Recognition of translation initiation factor IF-1 by an antibody Fv

The target was translation initiation factor IF-1 from Petrotoga mobilis.

Target sequence: MAKKDVVVMQGYIIEALPNANFKVKLDNGHEILAHISGRMRKNFIKILPGDRVTVEVSVYDLNKGRIVKREKVNKD

Starting Fv, with heavy (H:) and light (L:) chains each numbered sequentially: VH: EVQLVQSGAEVKKPGASVKVSCKASGYTLTDYYMHWVRQAPGQGLEWIGGIIPLFDYTIYRRKFQGRVTMTADTSTSTVYMELSSLRSEDTAVYYCARLLPDGKMYWGQGTLVTVSS VL: DVQVTQSPSSLSASVGDRVTITCRSSQSIEKFLGYLYFSWYLHKPGKAPQLLIYEASSRASGVPDRFSGSGSGTDFTLTISSLQPEDFATYYCMQLYNLTATFGQGTKVEIK

Predicted starting complex, target first:
């Protein structure tokens, strides 16, 4: 696996911000600013407040990350 | 401005352990990637490893794997480095350093650890 | 593992001389989230290392204009345009890559 300087975390979307940025609350309670991955943007994945997401958080700037997956909610 | 204040100098016998502390005198320090670096007499700077307290995450240089443990106490804004099975070549000044997002590091004052018979 | 080779290991120079120190990394350095994680430090005995240059070429606050950094990829240079008596020290480059920090071996600058 190609090395990236990230830690993979899960959390949920608190707020949508301009330019496909989002405020995300991680499962450890910390809030970060994250943008969606280019792959998710190209596939027209919509991200809304309350969505469960997987993010890659930079080890060099712990306040920034990249959303790489929107998790599905268990059964509706 | 956040300052890093390290524990005082230590003298140890070979085979013992040492635990050096590094306390931040500000808030949110435990939200940073904290590094430990040492310098033995007549030698260059040597990275030992680092800890990201926010994610309970540690990384050690291979040379130190198995002898070093890094921990954090978020309630006191303090990180620790413990080095075990000390040898004379572990005599060095040990530094903690805080990594900022733009790649700057700010350093503690250093802790001299002397290992002698 | 990243290796960083720094040269020269030592040098002697006179006040006013131009000094050049180089580092070569075994791993090409690219910007990560907008920042280039390569820096230069000055270290004097009994003191903590002092940051001179971050992001390869940005001068840290309070660092005199005679210090400059340049480079990209694998090759990086620190230049002191006119050496001063207070510049007697050991200099280190440092690279952050793959969750680790790697220092060059150091360059001891002695004043003639």
């Amino acid at each position: 696996m190609a090395k990236k300087d990230v830690v993979v975390m899960q959390g949920y979307i608190i707020e949508a911000l301009p330019n496909a940025n989002f405020k995300v609350k991680l499962d450890n309670g910390h809030e970060i600013l994250a943008h969606i991955s280019g792959r998710m943007r190209k596939n027209f994945i919509k991200i809304l407040p309350g969505d469960r997401v997987t993010v890659e958080v930079s080890v060099y700037d712990l306040n920034k990350g990249r959303i790489v997956k929107r998790e599905k909610v268990n059964k509706d | 401005e956040v300052q890093l204040v390290q524990s005082g100098a230590e003298v140890k016998k070979p085979g013992a352990s040492v635990k050096v502390s590094c306390k931040a005198s500000g808030y949110t320090l435990t939200d940073y990637y904290m590094h430990w670096v040492r310098q033995a007499p007549g030698q260059g700077l040597e990275w030992i490893g680092g800890i990201i307290p926010l994610f309970d995450y540690t990384i050690y240089r291979r040379k130190f794997q198995g002898r070093v443990t890094m921990t954090a106490d978020t309630s006191t804004s303090t990180v620790y480095m413990e080095l075990s099975s000390l040898r004379s070549e572990d005599t060095a000044v040990y530094y903690c350093a805080r990594l900022l997002p733009d790649g700057k590091m700010y350093w503690g004052q250093g802790t001299l650890v002397t290992v002698s018979s | 593992d990243v290796q960083v080779t720094q040269s020269p290991s030592s040098l002697s120079a006179s006040v006013g001389d131009r000094v050049t120190i180089t580092c070569r990394s075994s791993q090409s350095i690219e910007k990560f989230l907008g920042y280039l994680y390569f820096s230069w430090y000055l270290h004097k005995p009994g003191k903590a290392p002092q940051l001179l240059i971050y992001e390869a070429s940005s001068r840290a606050s309070g660092v005199p204009d005679r210090f400059s950094g340049s480079g990209s990829g694998t090759d990086f240079t620190l230049t002191i345009s006119s050496l001063q008596p207070e510049d007697f020290a050991t200099y280190y480059c440092m690279q952050l890559y793959n969750l680790t920090a790697t220092f060059g071996q150091g360059t001891k600058v002695e004043i003639k």

All structures and outcomes described here were computed, and none was measured.

The first mutant changed H:Phe55 to Trp in CDR-H2 and was expected to be a weaker binder than the starting design. The phenylalanine had rested on a hydrophobic patch formed by the target's strand residues Val7, Met9, Leu26 and Val57. With tryptophan, the complex could not be modelled reliably, so a poor fit of the larger ring was only an inference. The starting design remained the current lead.

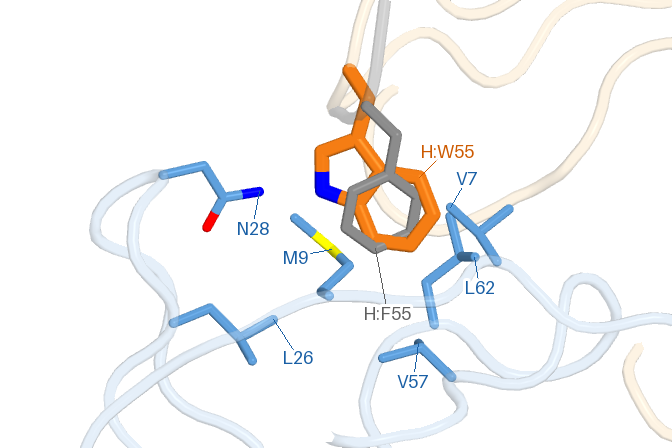
H:Phe55 to Trp, with the old side chain in gray, the new one in orange and target residues, including Val7, Met9, Leu26 and Val57, in blue. Each close-up shows one of several predicted models, with close polar atoms joined by dashes; some don't hold up in repeat predictions, and the text doesn't count them.

A double mutant combined H:Asp31 to Asn in CDR-H1 with L:Asn98 to Ser in CDR-L3, and predicted binding was about the same. Either residue at H:31 only grazed target His30 and Leu62. The serine gave up packing against target Lys3 but preserved the backbone hydrogen bond to Asp5. Neither mutation was kept.

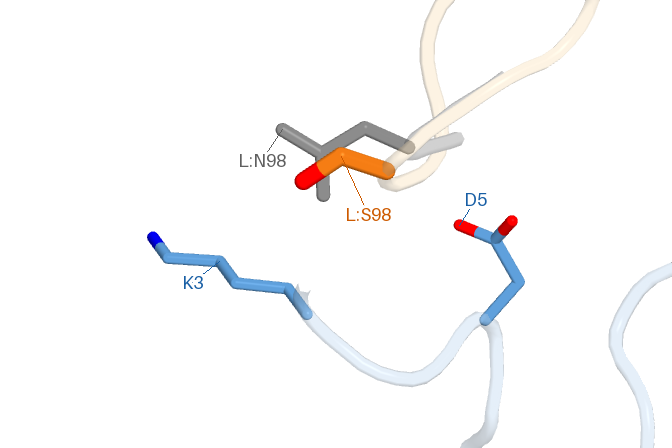
L:Asn98 to Ser, beside target Lys3 and Asp5.

Changing L:Asn98 to Glu was expected to give neither a stronger nor a weaker binder. Glutamate still lay against target Lys3, but the backbone hydrogen bond to Asp5 disappeared. An acid next to a lysine might seem attractive, yet such pairs often contribute little when water can reach them. The current lead stood.

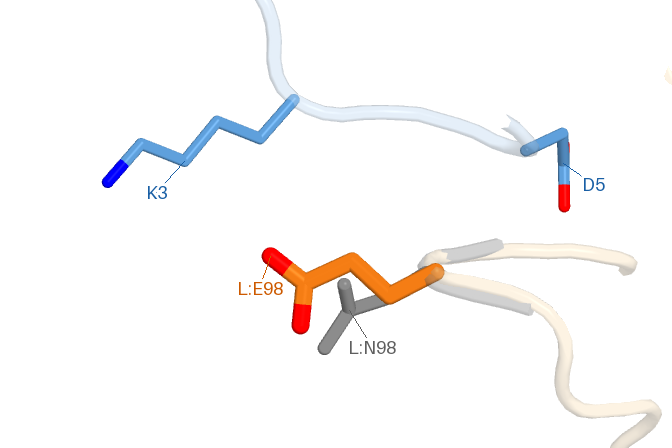
L:Asn98 to Glu near target Lys3 and Asp5, with the old binder superimposed on the new pose.

With H:Ile52 changed to Phe in CDR-H2, the Fv was expected to be a much weaker binder, and the mutation was dropped. Isoleucine had fitted against Val59 and Leu62 in a target loop, whereas the mutant yielded no dependable binding arrangement. Both side chains are hydrophobic, which suggested that the size or shape of the ring was the difficulty.

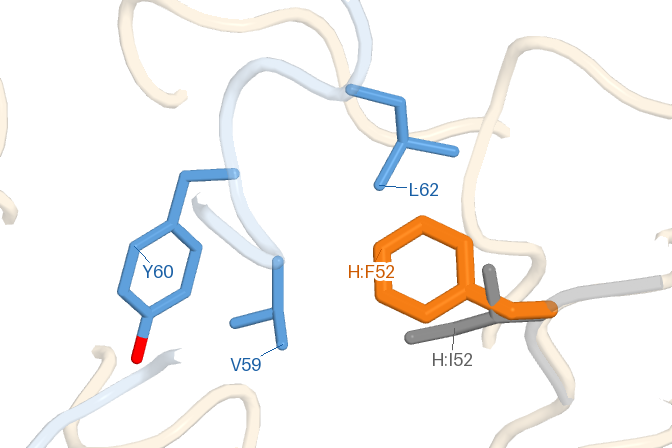
H:Ile52 to Phe, overlaid on the earlier design's pose, with target Val59, Tyr60 and Leu62.

On its own, L:Asn98 to Ser made no appreciable difference to expected binding and was set aside. The backbone hydrogen bond to target Asp5 survived, while the contact with Lys3 was lost, as was that between L:Leu33 and target Ser58. Together with the glutamate result, this implied that little depended on the asparagine side chain.

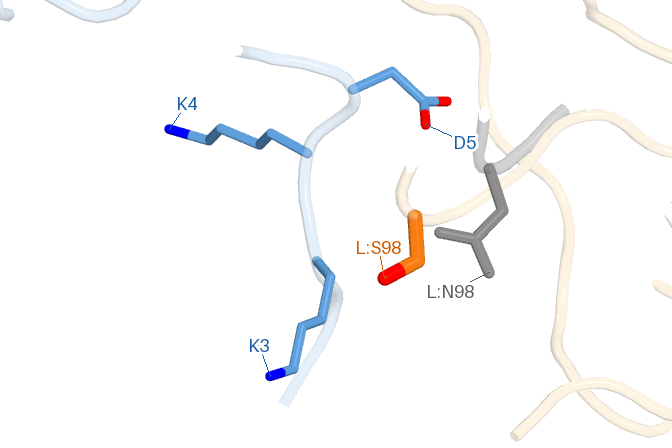
L:Asn98 to Ser, with target Lys3, Lys4 and Asp5.

The mutant carrying L:Tyr37 to Met in CDR-L1 was expected to bind about as well as the current lead. Methionine took over the packing against target Tyr60, and new contacts appeared between L:Phe32 and target Lys4 and between L:Tyr35 and target Tyr60. A flexible nonpolar side chain could apparently stand in for the ring, but it brought no advantage and was not adopted.

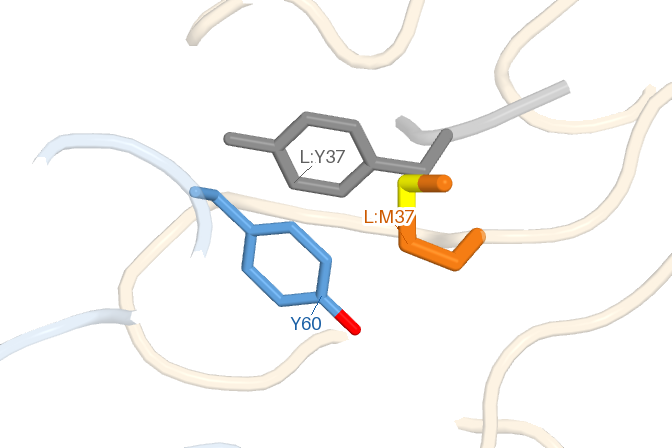
L:Tyr37 to Met, next to target Tyr60.

Mutation of L:Tyr97 to Trp in CDR-L3 left predicted affinity essentially unchanged. Tyrosine had only skimmed target Asp5 and Tyr60, and tryptophan did likewise while also brushing Lys3. The larger ring found no substantial surface to cover, and the tyrosine stayed.

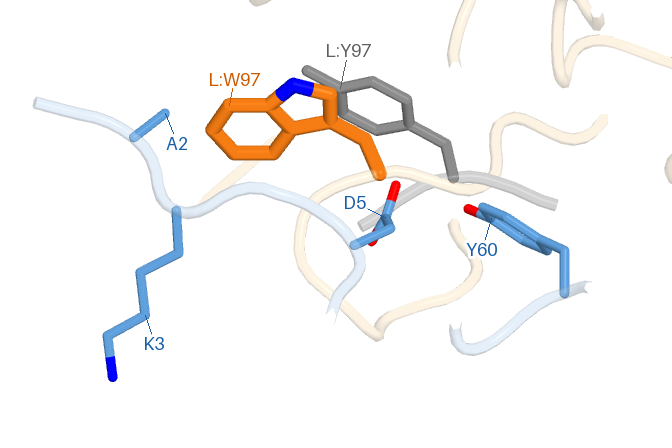
L:Tyr97 to Trp, with target Ala2, Lys3, Asp5 and Tyr60.

When H:Phe55 was changed to Thr, a much weaker binder was expected. No reliable placement on the target emerged, and the mutation was discarded. Threonine, being short and partly polar, probably could not cover the surface that phenylalanine had spanned across target Val7, Met9, Leu26 and Val57.

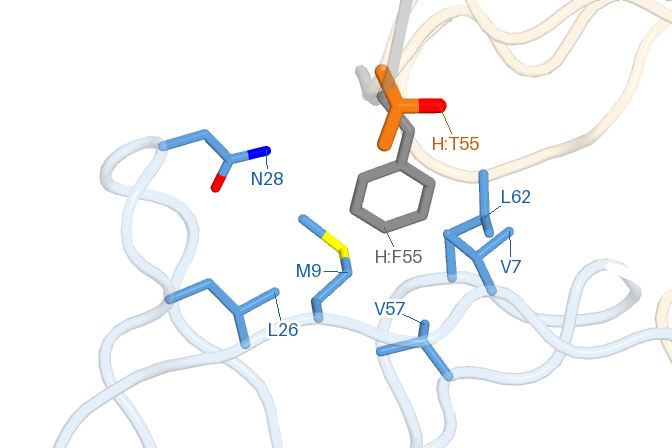
H:Phe55 to Thr, with target residues including Val7, Met9, Leu26 and Val57.

H:Tyr32 to Ile, in CDR-H1, gave a mutant predicted to be on a par with the current lead. Both residues made only glancing contact with target Leu62. At this edge of the interface, the choice between an aromatic and an aliphatic side chain seemed to matter little, and the mutation was not kept.

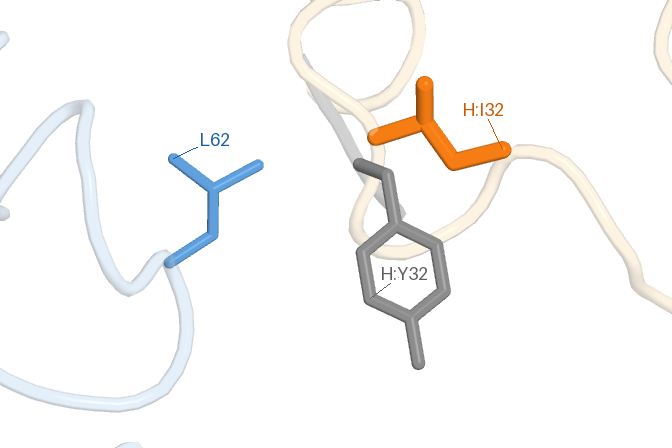
H:Tyr32 to Ile, near target Leu62.

Shortening H:Ile52 to Val was expected to leave binding much as it was. Valine held the contact with target Leu62 but no longer packed against Val59, and L:Leu33 lost its contact with target Ser58. The position thus appeared to tolerate the loss of a carbon far more readily than the addition of a ring. Isoleucine was retained.

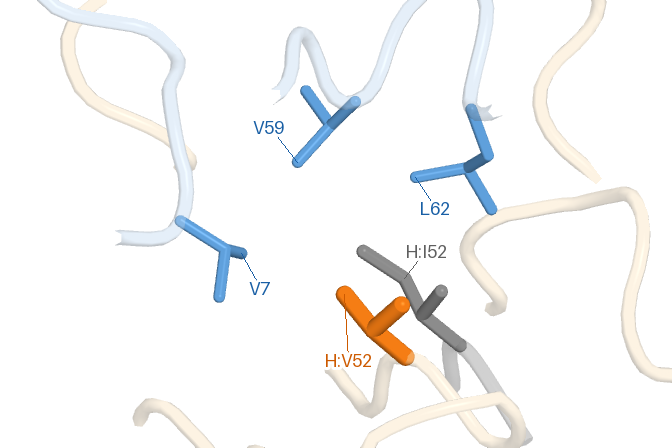
H:Ile52 to Val, with target Val7, Val59 and Leu62.

The H:Phe55 to Arg mutant was expected to be a far weaker binder and went no further. Its complex was too uncertain for contacts to be assigned. A likely explanation was the cost of bringing a charged group onto target Val7, Met9, Leu26 and Val57, whose side chains offered nothing to replace the water it would shed.

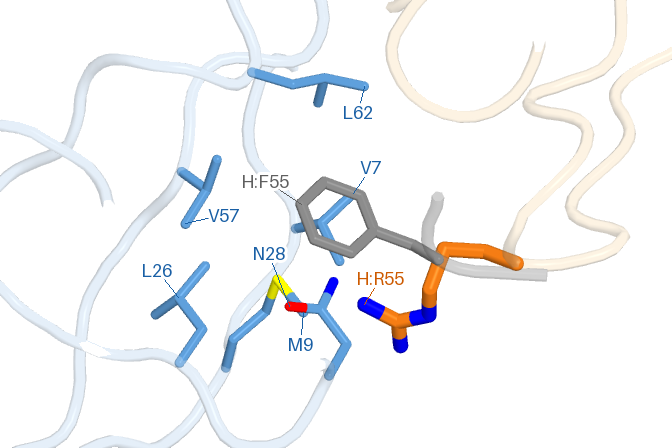
H:Phe55 to Arg, with target residues including Val7, Met9, Leu26 and Val57.

Changing L:Leu33 to Phe in CDR-L1 produced what was expected to be a much stronger binder. Leucine had packed only against target Ser58. Phenylalanine kept that contact, extended across the strand residues His35, Lys64, Gly65 and Arg66, and formed a backbone hydrogen bond to Lys64. A flat ring plausibly suited this surface, since glycine allows a close approach and histidine, lysine and arginine can all lie against an aromatic face. Elsewhere, H:Tyr33 gained contact with target Tyr60, H:Tyr57 with target Val7, and L:Tyr35 with target Asp61, suggesting a closer fit of both chains. This mutant became the current lead.

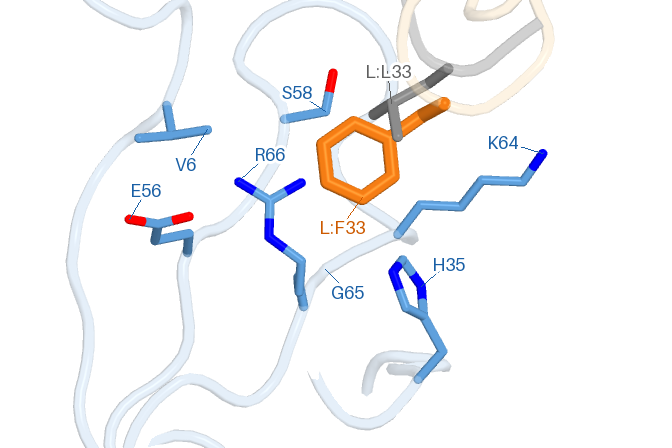
L:Leu33 to Phe, with target residues including His35, Ser58, Lys64, Gly65 and Arg66.

In that background, H:Phe55 to Val was expected to give a weaker binder and was not retained. Valine reached target Val7 and Met9 but not Leu26 or Val57, and H:Tyr57 lost its hold on target Val7. Hydrophobic character alone therefore seemed insufficient. The results with tryptophan, threonine, arginine and valine were all consistent with a patch that preferred a nonpolar group of phenylalanine's size and shape.

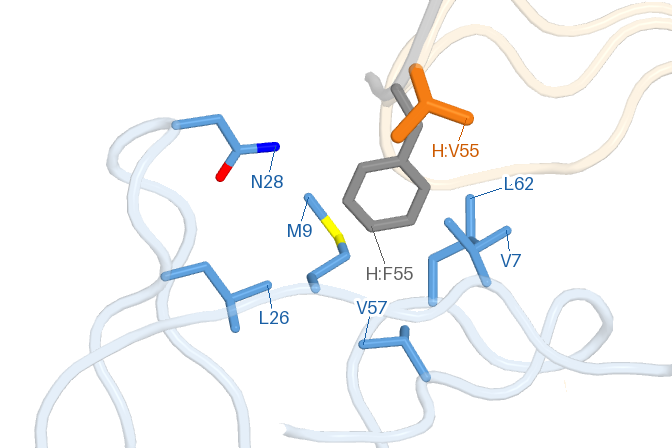
H:Phe55 to Val, with target residues including Val7, Met9, Leu26 and Val57.

For L:Tyr97 to Gly, the expectation was a stronger binder. In the current lead this residue made a backbone hydrogen bond to target Tyr60, and glycine made the same bond, so the contacts did not explain the gain. Since exchanging one large ring for another had been neutral, removing the side chain may have let CDR-L3 settle more easily. The mutation was carried forward.

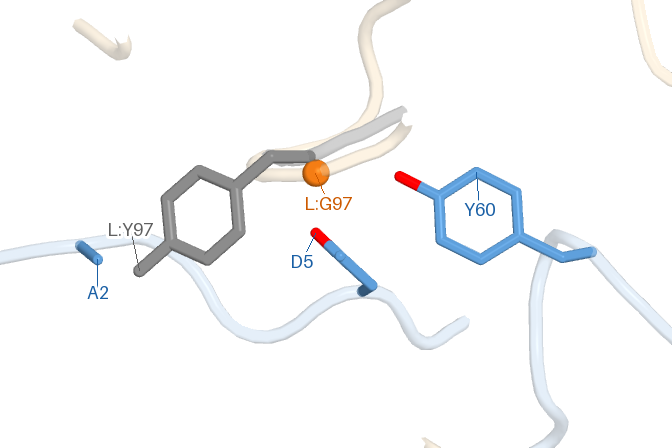
L:Tyr97 to Gly, with target Ala2, Asp5 and Tyr60.

At the neighboring CDR-L3 position, L:Leu96 to Trp was expected to make the Fv a much weaker binder. Tryptophan packed against target Tyr60 as leucine had, but L:Tyr35 lost contact with target Asp61. The bulky indole may have disturbed the seating of this target loop, although the change in contacts was modest for so large an effect. Leucine was kept.

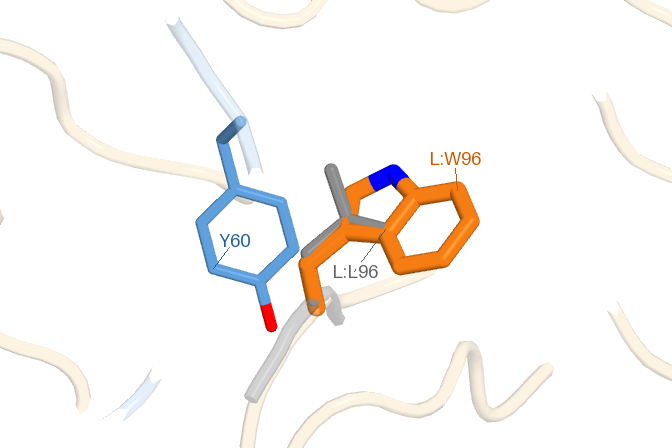
L:Leu96 to Trp, beside target Tyr60.

H:Tyr33 to Ala in CDR-H1 and L:Leu99 to Gly in CDR-L3 were made together, and the mutant was expected to be a stronger binder. H:Tyr33 had packed against target Val59 and Tyr60, whereas alanine only brushed Val59 and Leu62. At L:99, glycine gave up leucine's packing with target Lys3, Asp5 and Val59 and its backbone hydrogen bond to Asp5, but kept the backbone bond to Tyr60.

In return, L:Tyr35 gained a hydrogen bond to target Asp61, and L:Asn98 a backbone hydrogen bond to target Tyr60. Less bulk may have allowed the target loop to align better with these polar partners, but neither mutation was tested alone, so neither could be given the credit. Both entered the current lead.

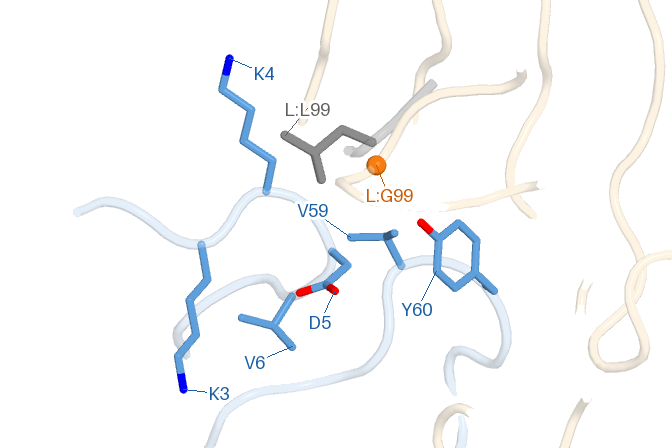
L:Leu99 to Gly, with target residues including Lys3, Asp5, Val59 and Tyr60.

Predicted binding hardly moved when H:Ile52 was changed to Leu. Leucine lay against target Val59 and Leu62 just as its isomer had. Like the valine result, this pointed to a site that accepted aliphatic side chains of moderate size regardless of their branching. The current lead was unchanged.

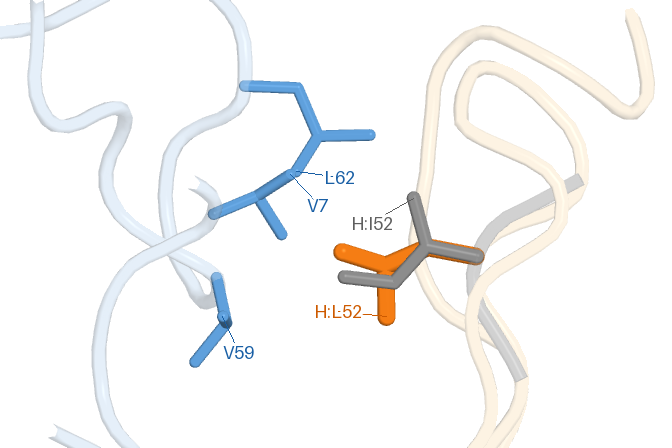
H:Ile52 to Leu, with target Val7, Val59 and Leu62.

The L:Leu96 to Phe mutant was expected to be a comparable binder and did not replace the current lead. Packing against target Tyr60 persisted. L:Gly97 and L:Asn98 lost their backbone hydrogen bonds to that residue, while L:Asn98 gained a hydrogen bond to the backbone of target Lys4. The site seemed able to adjust to a phenyl ring, though not to the larger indole.

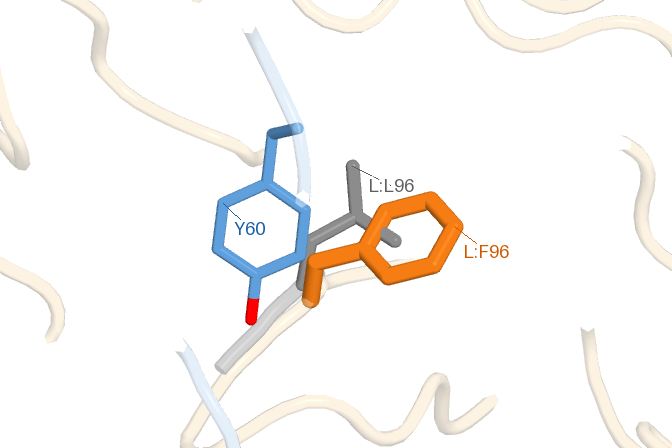
L:Leu96 to Phe, beside target Tyr60.

The best design overall carried H:Tyr33 to Ala, L:Leu33 to Phe, L:Tyr97 to Gly and L:Leu99 to Gly. It was expected to be a much stronger binder than the starting Fv, and its interface was modelled with confidence.

Final sequence: VH: EVQLVQSGAEVKKPGASVKVSCKASGYTLTDYAMHWVRQAPGQGLEWIGGIIPLFDYTIYRRKFQGRVTMTADTSTSTVYMELSSLRSEDTAVYYCARLLPDGKMYWGQGTLVTVSS VL: DVQVTQSPSSLSASVGDRVTITCRSSQSIEKFFGYLYFSWYLHKPGKAPQLLIYEASSRASGVPDRFSGSGSGTDFTLTISSLQPEDFATYYCMQLGNGTATFGQGTKVEIK

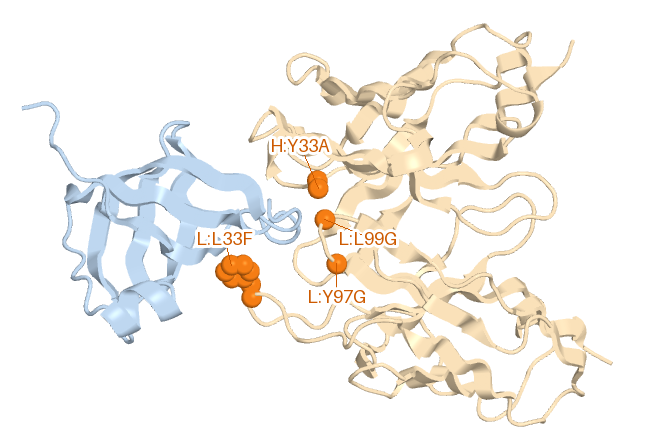
The whole final complex, with the target in pale blue, the binder in pale orange and the side chains that differ from the start as orange spheres.

The predictions favored a binder with a phenylalanine on each of two strand surfaces. H:Phe55 covered target Val7, Met9, Leu26 and Val57, and L:Phe33 covered target His35, Ser58 and Lys64 to Arg66. The target loop from Val59 to Leu62 was best served by nonpolar side chains of limited size, namely Ile, Leu or Val at H:52 and Leu or Phe at L:96. Target Tyr60 was central, meeting H:Leu99, L:Phe32, L:Tyr37 and L:Leu96 and forming backbone hydrogen bonds with L:Gly97, L:Asn98 and L:Gly99, while L:Tyr35 bonded to the adjacent Asp61.

Around that loop, the predictions preferred small residues, with glycine at L:97 and, as a pair, alanine at H:33 and glycine at L:99. The substitutions tried at H:31, H:32, L:37 and L:98 offered no predicted gain. The changes to avoid were a phenyl ring at H:52, tryptophan at L:96, and a smaller, larger or charged replacement for H:Phe55.